# Shaping a minibinder around a phenylalanine on a PadR regulator

A phenylalanine sat in the middle of this binding site, projecting from a helix with a proline one turn before it and a pair of glutamates just after. It belonged to the target, a PadR family transcriptional regulator from Diaphorobacter, and facing it was an 87-residue minibinder. All structures and binding effects described here were predicted by computation, and none was measured in an experiment.

Target sequence: MEDEFGGGGGRDERGARRGGRDEHGGHGGRGGRRERLFESGDLKVLILHLLAQQEPRHGYEIIKAIGQLAGDDYSPSPGAIYPTLTFLEETGSIAIVDPQDARKRYVITDEGRKELAAQASAADRTLKRLQMHQLRSREQRPAELVRATENLRTSLRLKLGDAGANADRELLEKIAAILDRAAVDIGRL

Starting binder sequence: MSRREEIREEFFRFLEEQMRRGKFTPEDIEDIIDLLFEFMDERGLGEVPDDVADKIISYLRRLEASDEPQDPADALRYIIRILLGEV

The two are predicted to dock like this:
Amino acid sequence: MEDEFGGGGGRDERGARRGGRDEHGGHGGRGGRRERLFESGDLKVLILHLLAQQEPRHGYEIIKAIGQLAGDDYSPSPGAIYPTLTFLEETGSIAIVDPQDARKRYVITDEGRKELAAQASAADRTLKRLQMHQLRSREQRPAELVRATENLRTSLRLKLGDAGANADRELLEKIAAILDRAAVDIGRL
Amino acid sequence: MSRREEIREEFFRFLEEQMRRGKFTPEDIEDIIDLLFEFMDERGLGEVPDDVADKIISYLRRLEASDEPQDPADALRYIIRILLGEV
């Protein structure tokens, strides 16, 4: 059973209804609802899975990893991720490496591994849901936009290399201006 | 209204106030509430003892009265500790 849904930079509405498919393009007098990418508890299990694969991780690395699994245009909300990390830490499923470090790094504990094993089916379903979301997102994008987006990504990589935030400020400002202009021009179409 | 429902309403009110202060989104509220209530379900807390509920509700009301922004993660941590009998 596929529960594919759109996600954004924030979490959408929770899907409390069974099999409800009330998404429509219109909203004339009906509440349109988007199905959530994660079911209740899915985020906990996904975080445990990611830490079991590679630890330690900062919270932002967990956010990035989830976005990579779900698709380029998806980013899970930090407002959901960090409370979930706190919950897992407080209940003993993960731990912080070096609590004095301003940027916390997390590892999975033996208890977290037991929980992940007990929830293996949920982890698998969540991972498959993310994979399907990524595939549908790519299939729904017009080929012209996919090509143009990849060209842009490649140009940025070639121009900035591995420097990232350490790149020349003037170069970064010029690139940002180009991207801001593109966003304005698209919005005017 | 059950004590669980009172906790849900008070926690929702607290989170809503922190959202107004620019802390997170409405979807984040739902996710945070789900964490807590699934934890309670896993521990067999279909009903919450009155003394435990009083502690949680009193705590949330103190946070709501504060002029300082409150971190939802810290609030969640403390509520979990109350439920575990550690505070």

The starting binder met the target mainly through helices 2 and 4. Its I32, L35, F39, A73, L76 and I80 covered the largely nonpolar surface around target P83 and F87. On one side, binder D28 hydrogen-bonded to target S77 and binder D31 paired with target R36. On the other, binder R77 and R81 faced the acidic patch of target E89 and E90.

Each round made one change to the binder and compared the result with the reference, meaning the best design up to that point.

## The rim of the interface

In round 1, E42R on helix 2 made predicted affinity rise sharply. The glutamate had formed a salt bridge with target K44, whereas the arginine formed one with target E115, despite lying near the like charge of K44. The binder shifted, and its A73 lost contact with target T86. Reaching E115 with a long, positive side chain was probably worth more than the original pairing, which shows that a residue already in a salt bridge can still be worth varying. E42R was carried forward.

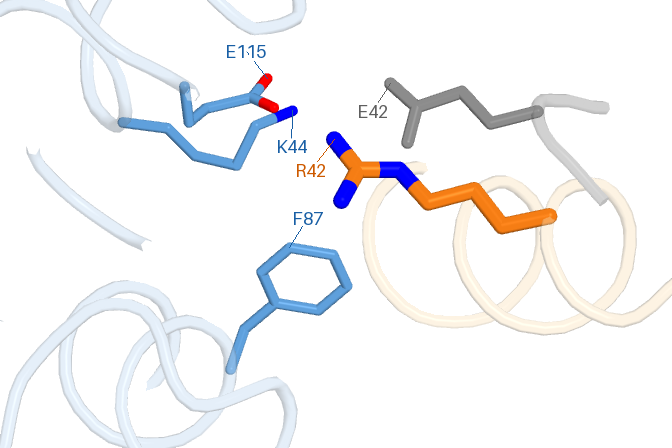
E42R beside target K44, F87 and E115, with the old side chain in gray, the new one in orange and target residues in blue. Here and below, any dashes link polar atoms that lie close in one sampled model; a bond that most other predictions lack is treated as absent in the text.

Round 2 tried T25L, in the loop before helix 2, and the predicted effect was positive. The threonine had made no lasting contact with the target, and the leucine only grazed target S77. The pose moved, however, bringing binder E38 and R42 against target F87 and taking binder E86 away from the like charge of target E90. The benefit may therefore have been indirect, with the loop influencing how the neighbouring helix sat. T25L joined the reference.

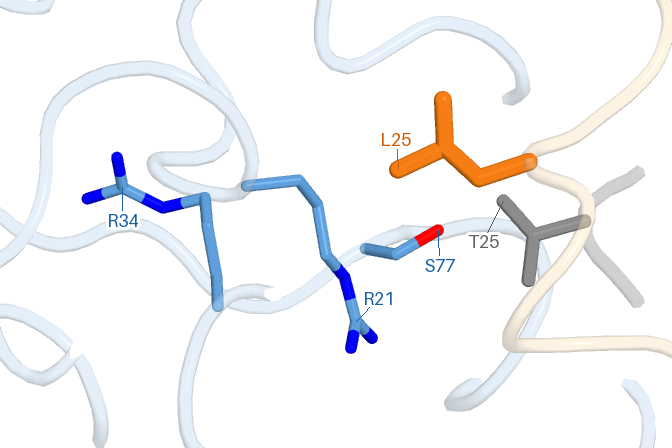
T25L, shown with target R21, R34 and S77.

L84K, on helix 4, was predicted to be beneficial in round 3. Where the leucine had not engaged the target, the lysine formed a salt bridge with the side chain of target E90 and a hydrogen bond to its backbone. Binder R81 also settled against E90, while binder E86 moved back near that glutamate. A flexible side chain ending in an amino group suits both a carboxylate and a backbone carbonyl, and these attractions apparently outweighed any renewed repulsion. The reference now held E42R, T25L and L84K.

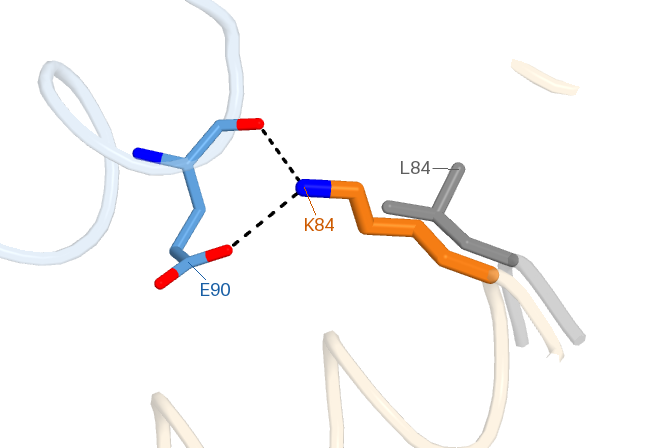
L84K, shown with target E90.

Round 4 made the loop change K23Q, which was predicted to be neutral. Neither lysine nor glutamine kept up a contact with the target, so the lost charge seemingly had little to do at the interface. The reference kept K23.

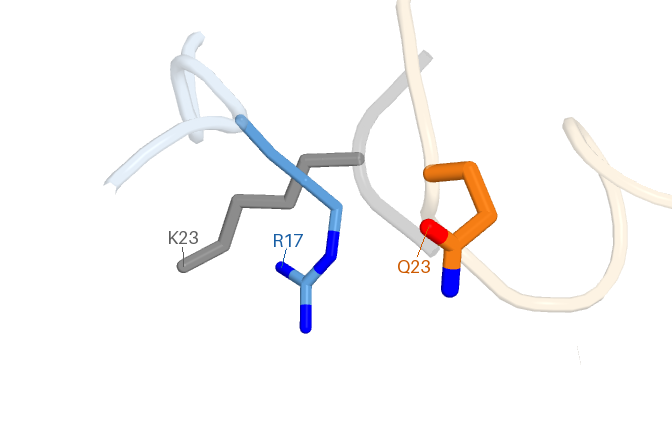
K23Q near target R17, with the old binder superimposed on the new pose.

## The nonpolar centre and the adjoining loop

With L76V on helix 4, the round 5 variant was predicted to bind more weakly. The leucine had rested on target P83, but the valine touched target F87 instead. As the pose changed, helix 2 lost contacts as well: binder D28 with target G79, binder L35 with target P83, and binder E38 with target F87. Valine is shorter and branches closer to the backbone, so it probably could not cover the proline while the rest of the interface stayed in place. L76 was retained.

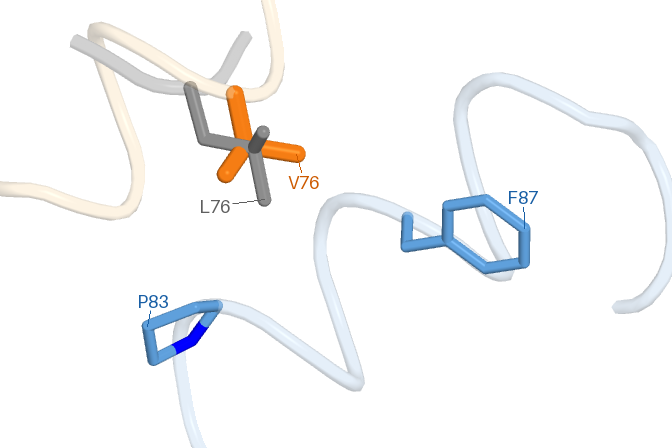
L76V, shown with target P83 and F87.

Round 6 returned to the loop with L25K, and predicted affinity stayed about level. The light touch on target S77 disappeared and the pose shifted, with the lysine finding no steady partner. Since a charged residue served about as well as leucine, the gain in round 2 was unlikely to have come from a hydrophobic contact at this position. The reference kept L25.

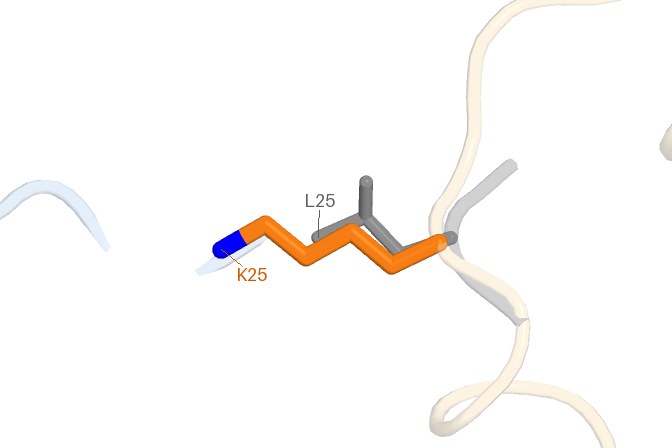
L25K, with the old binder superimposed on the new pose and no target residue near enough to draw.

In round 7, A73Y on helix 4 was predicted to be strongly deleterious. The alanine's methyl group had fitted against target Y82 and P83. The tyrosine variant could not be placed reliably on the target, so its contacts were unknown. A reasonable inference is that the large aromatic ring had no room where the helices approached so closely. The change was dropped.

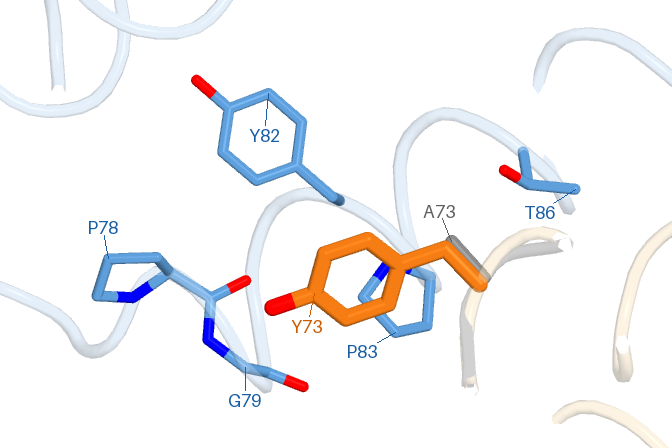
A73Y, with the variant superimposed on the earlier design's pose beside target P78, G79, Y82, P83 and T86.

Predicted affinity fell in round 8, when F39E was made on helix 2. The glutamate still lay against target F87 and T91, as the phenylalanine had. Yet the binder moved, its L35 leaving target K44 and P83 and its E38 leaving target F87. New contacts of binder D34 with target S40 and binder A73 with target T86 did not make up the difference. A carboxylate is costly to remove from water and was probably a poor replacement for an aromatic ring beside F87, even though its neighbours stayed the same. F39 remained.

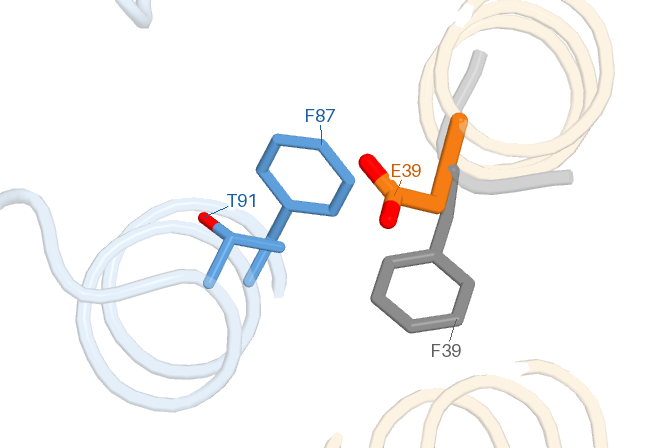
F39E, shown with target F87 and T91.

## The acidic patch opposite helix 4

The round 9 variant, R77T, underperformed the reference in silico. The arginine had stretched across target T86 and E90 and formed salt bridges with target E89 and E90, although it also came near the positive target K104. Threonine only brushed T86 and E90. Binder R81 lost its packing against E90, while binder L76 gained a contact with T86. From this change alone, either the missing charge or the shorter reach could have been responsible. It was not kept.

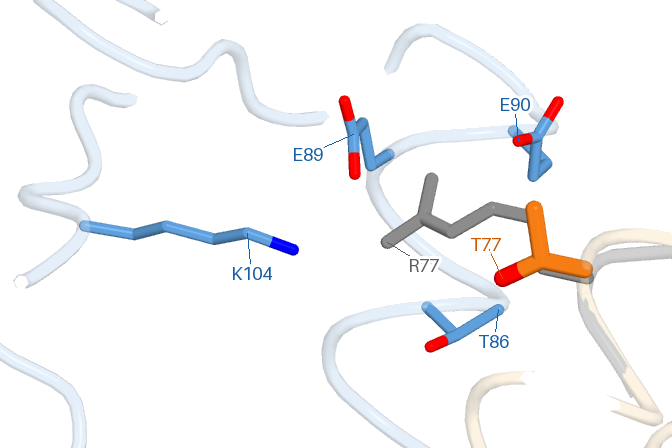
R77T, shown with target T86, E89, E90 and K104.

Round 10 tried R77Q at the same position, and the predicted effect was negligible. In a shifted pose, glutamine preserved the packing against target T86 and E90 and offered a hydrogen bond to E90 in place of the salt bridges. It also carried no charge to oppose target K104. Taken with round 9, this suggested that a positive charge was dispensable here, provided the side chain was long enough to lie along the target helix and make a polar contact. R77 stayed in the reference.

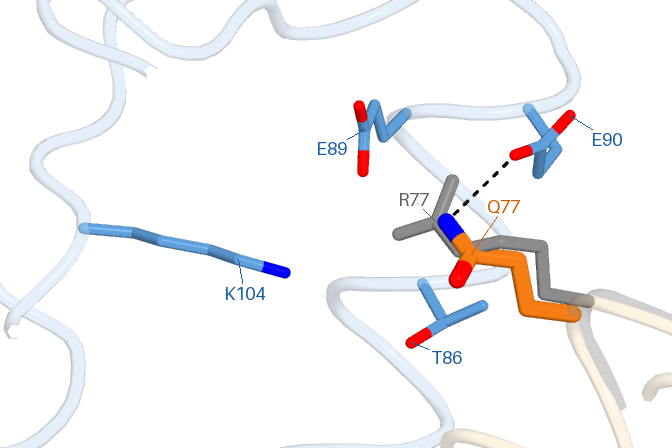
R77Q, shown with target T86, E89, E90 and K104.

## Around the target's glycine and proline

F24S, in the binder's loop, made predicted affinity fall steeply in round 11. The phenylalanine had lain against target G79, whereas the serine held no contact, and the pose shifted. Glycine has no side chain and leaves a stretch of backbone open for a flat ring to cover. Losing that cover plausibly explained the result, although the ring may also have supported the binder's own loop. F24 was retained.

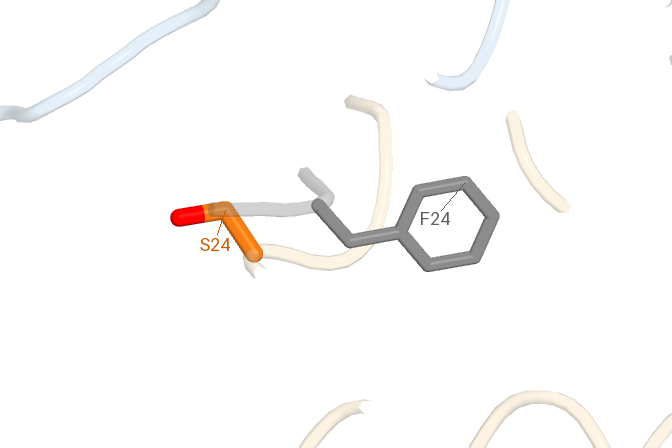
F24S, with the old binder superimposed on the new pose and no target residue near enough to draw.

In round 12, A73S was predicted to be neutral. The alanine's packing against target Y82 and P83 gave way to glancing contacts of the serine with those residues and target T86. Set beside the tyrosine of round 7, this suggested that small size mattered more at position 73 than strictly nonpolar character. The reference kept alanine.

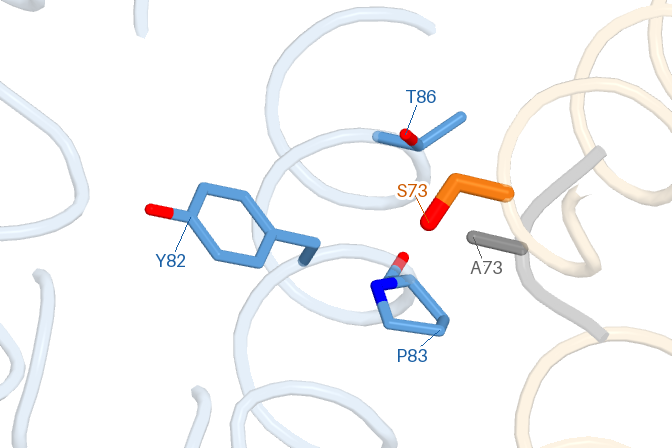
A73S, shown with target Y82, P83 and T86.

## Flanking positions on the helices and loop

Round 13 introduced R42V on helix 2, with a negative predicted effect. The arginine had both paired with target E115 and leaned on target F87, while the valine made no stable contact. The binder shifted, and its D28 parted from target A80. Relief from the like charge of target K44 evidently did not compensate. Arginine had now outperformed both glutamate and valine in silico, consistent with a position that rewarded length combined with positive charge. R42 stayed.

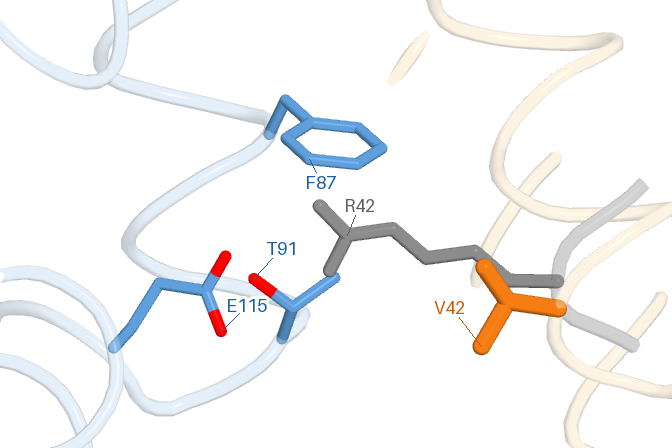
R42V, shown with target F87, T91 and E115.

The L25M variant of round 14 was predicted to bind about as tightly as the reference. Methionine skimmed target S77 much as leucine had, although the pose moved. Leucine, lysine and methionine thus performed alike, so the earlier gain may have come from replacing threonine, whose branch near the backbone restricts a loop's shape. The contacts could not settle this. L25 was kept.

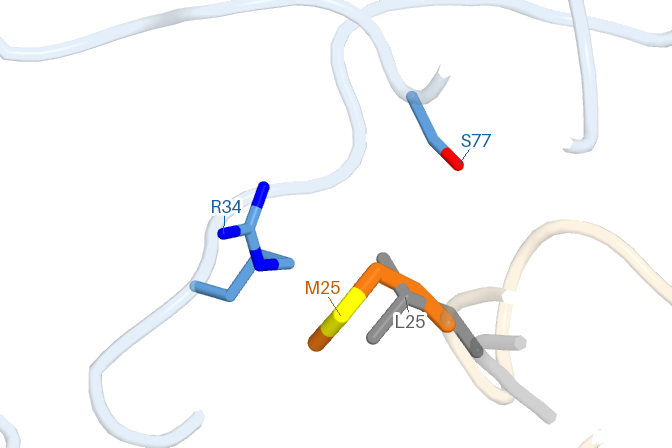
L25M, shown with target R34 and S77.

In round 15, Y78R on helix 4 left predicted affinity essentially unchanged. Neither side chain had a persistent contact with the target. Adding positive charge to this helix was apparently not enough in itself, since this arginine, unlike the lysine at position 84, found no acidic partner on the target. The change was not adopted.

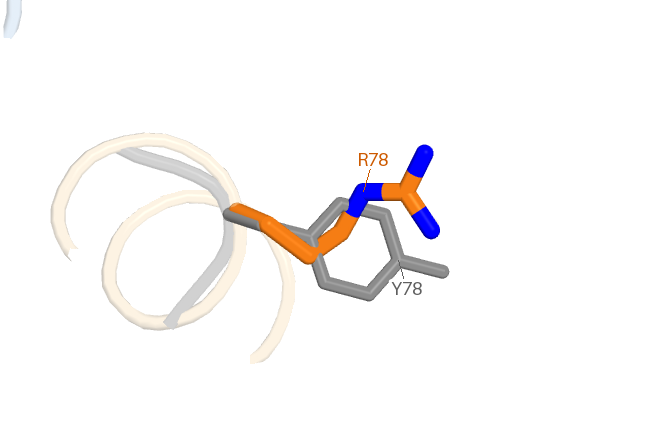
Y78R, with no target residue near enough to draw.

## The interface as a whole

The best design of the series was the reference established in round 3. It carried E42R, T25L and L84K and was predicted to bind far more tightly than the starting binder.

Final binder sequence: MSRREEIREEFFRFLEEQMRRGKFLPEDIEDIIDLLFEFMDRRGLGEVPDDVADKIISYLRRLEASDEPQDPADALRYIIRILKGEV

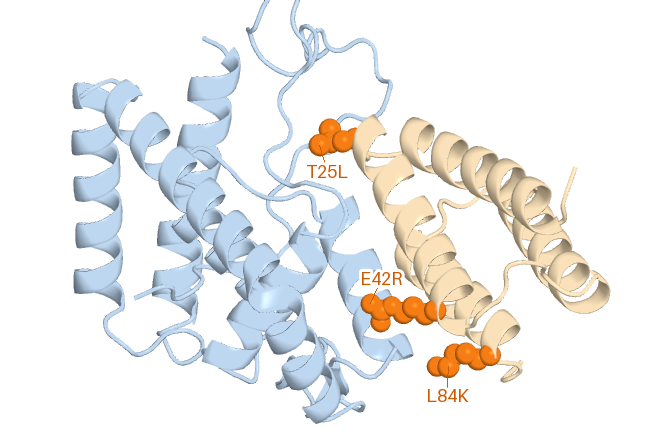
The whole final complex, with the target in pale blue, the binder in pale orange and the side chains that differ from the start as orange spheres.

The predictions favored a binder that covered target G79, P83 and F87 with well-fitted nonpolar side chains: aromatic rings at binder positions 24 and 39, leucine at 76, and a small residue such as alanine or serine at 73. Binder I32 and L35 completed this surface, and binder D28, D31, D34 and E38 made polar contacts along its edge, though none of these was varied.

Around that centre, the predictions favored side chains long enough to reach the target's glutamates: arginine at binder position 42 for target E115, lysine at 84 for target E90, and arginine or glutamine at 77 for the same E90. Binder position 25 accepted leucine, lysine or methionine, and positions 23 and 78 tolerated the changes tried. The choices to avoid, as modelled, were a bulky ring at 73, an acid at 39 or 42, threonine at 25, and shortened side chains at 24, 42, 76 or 77.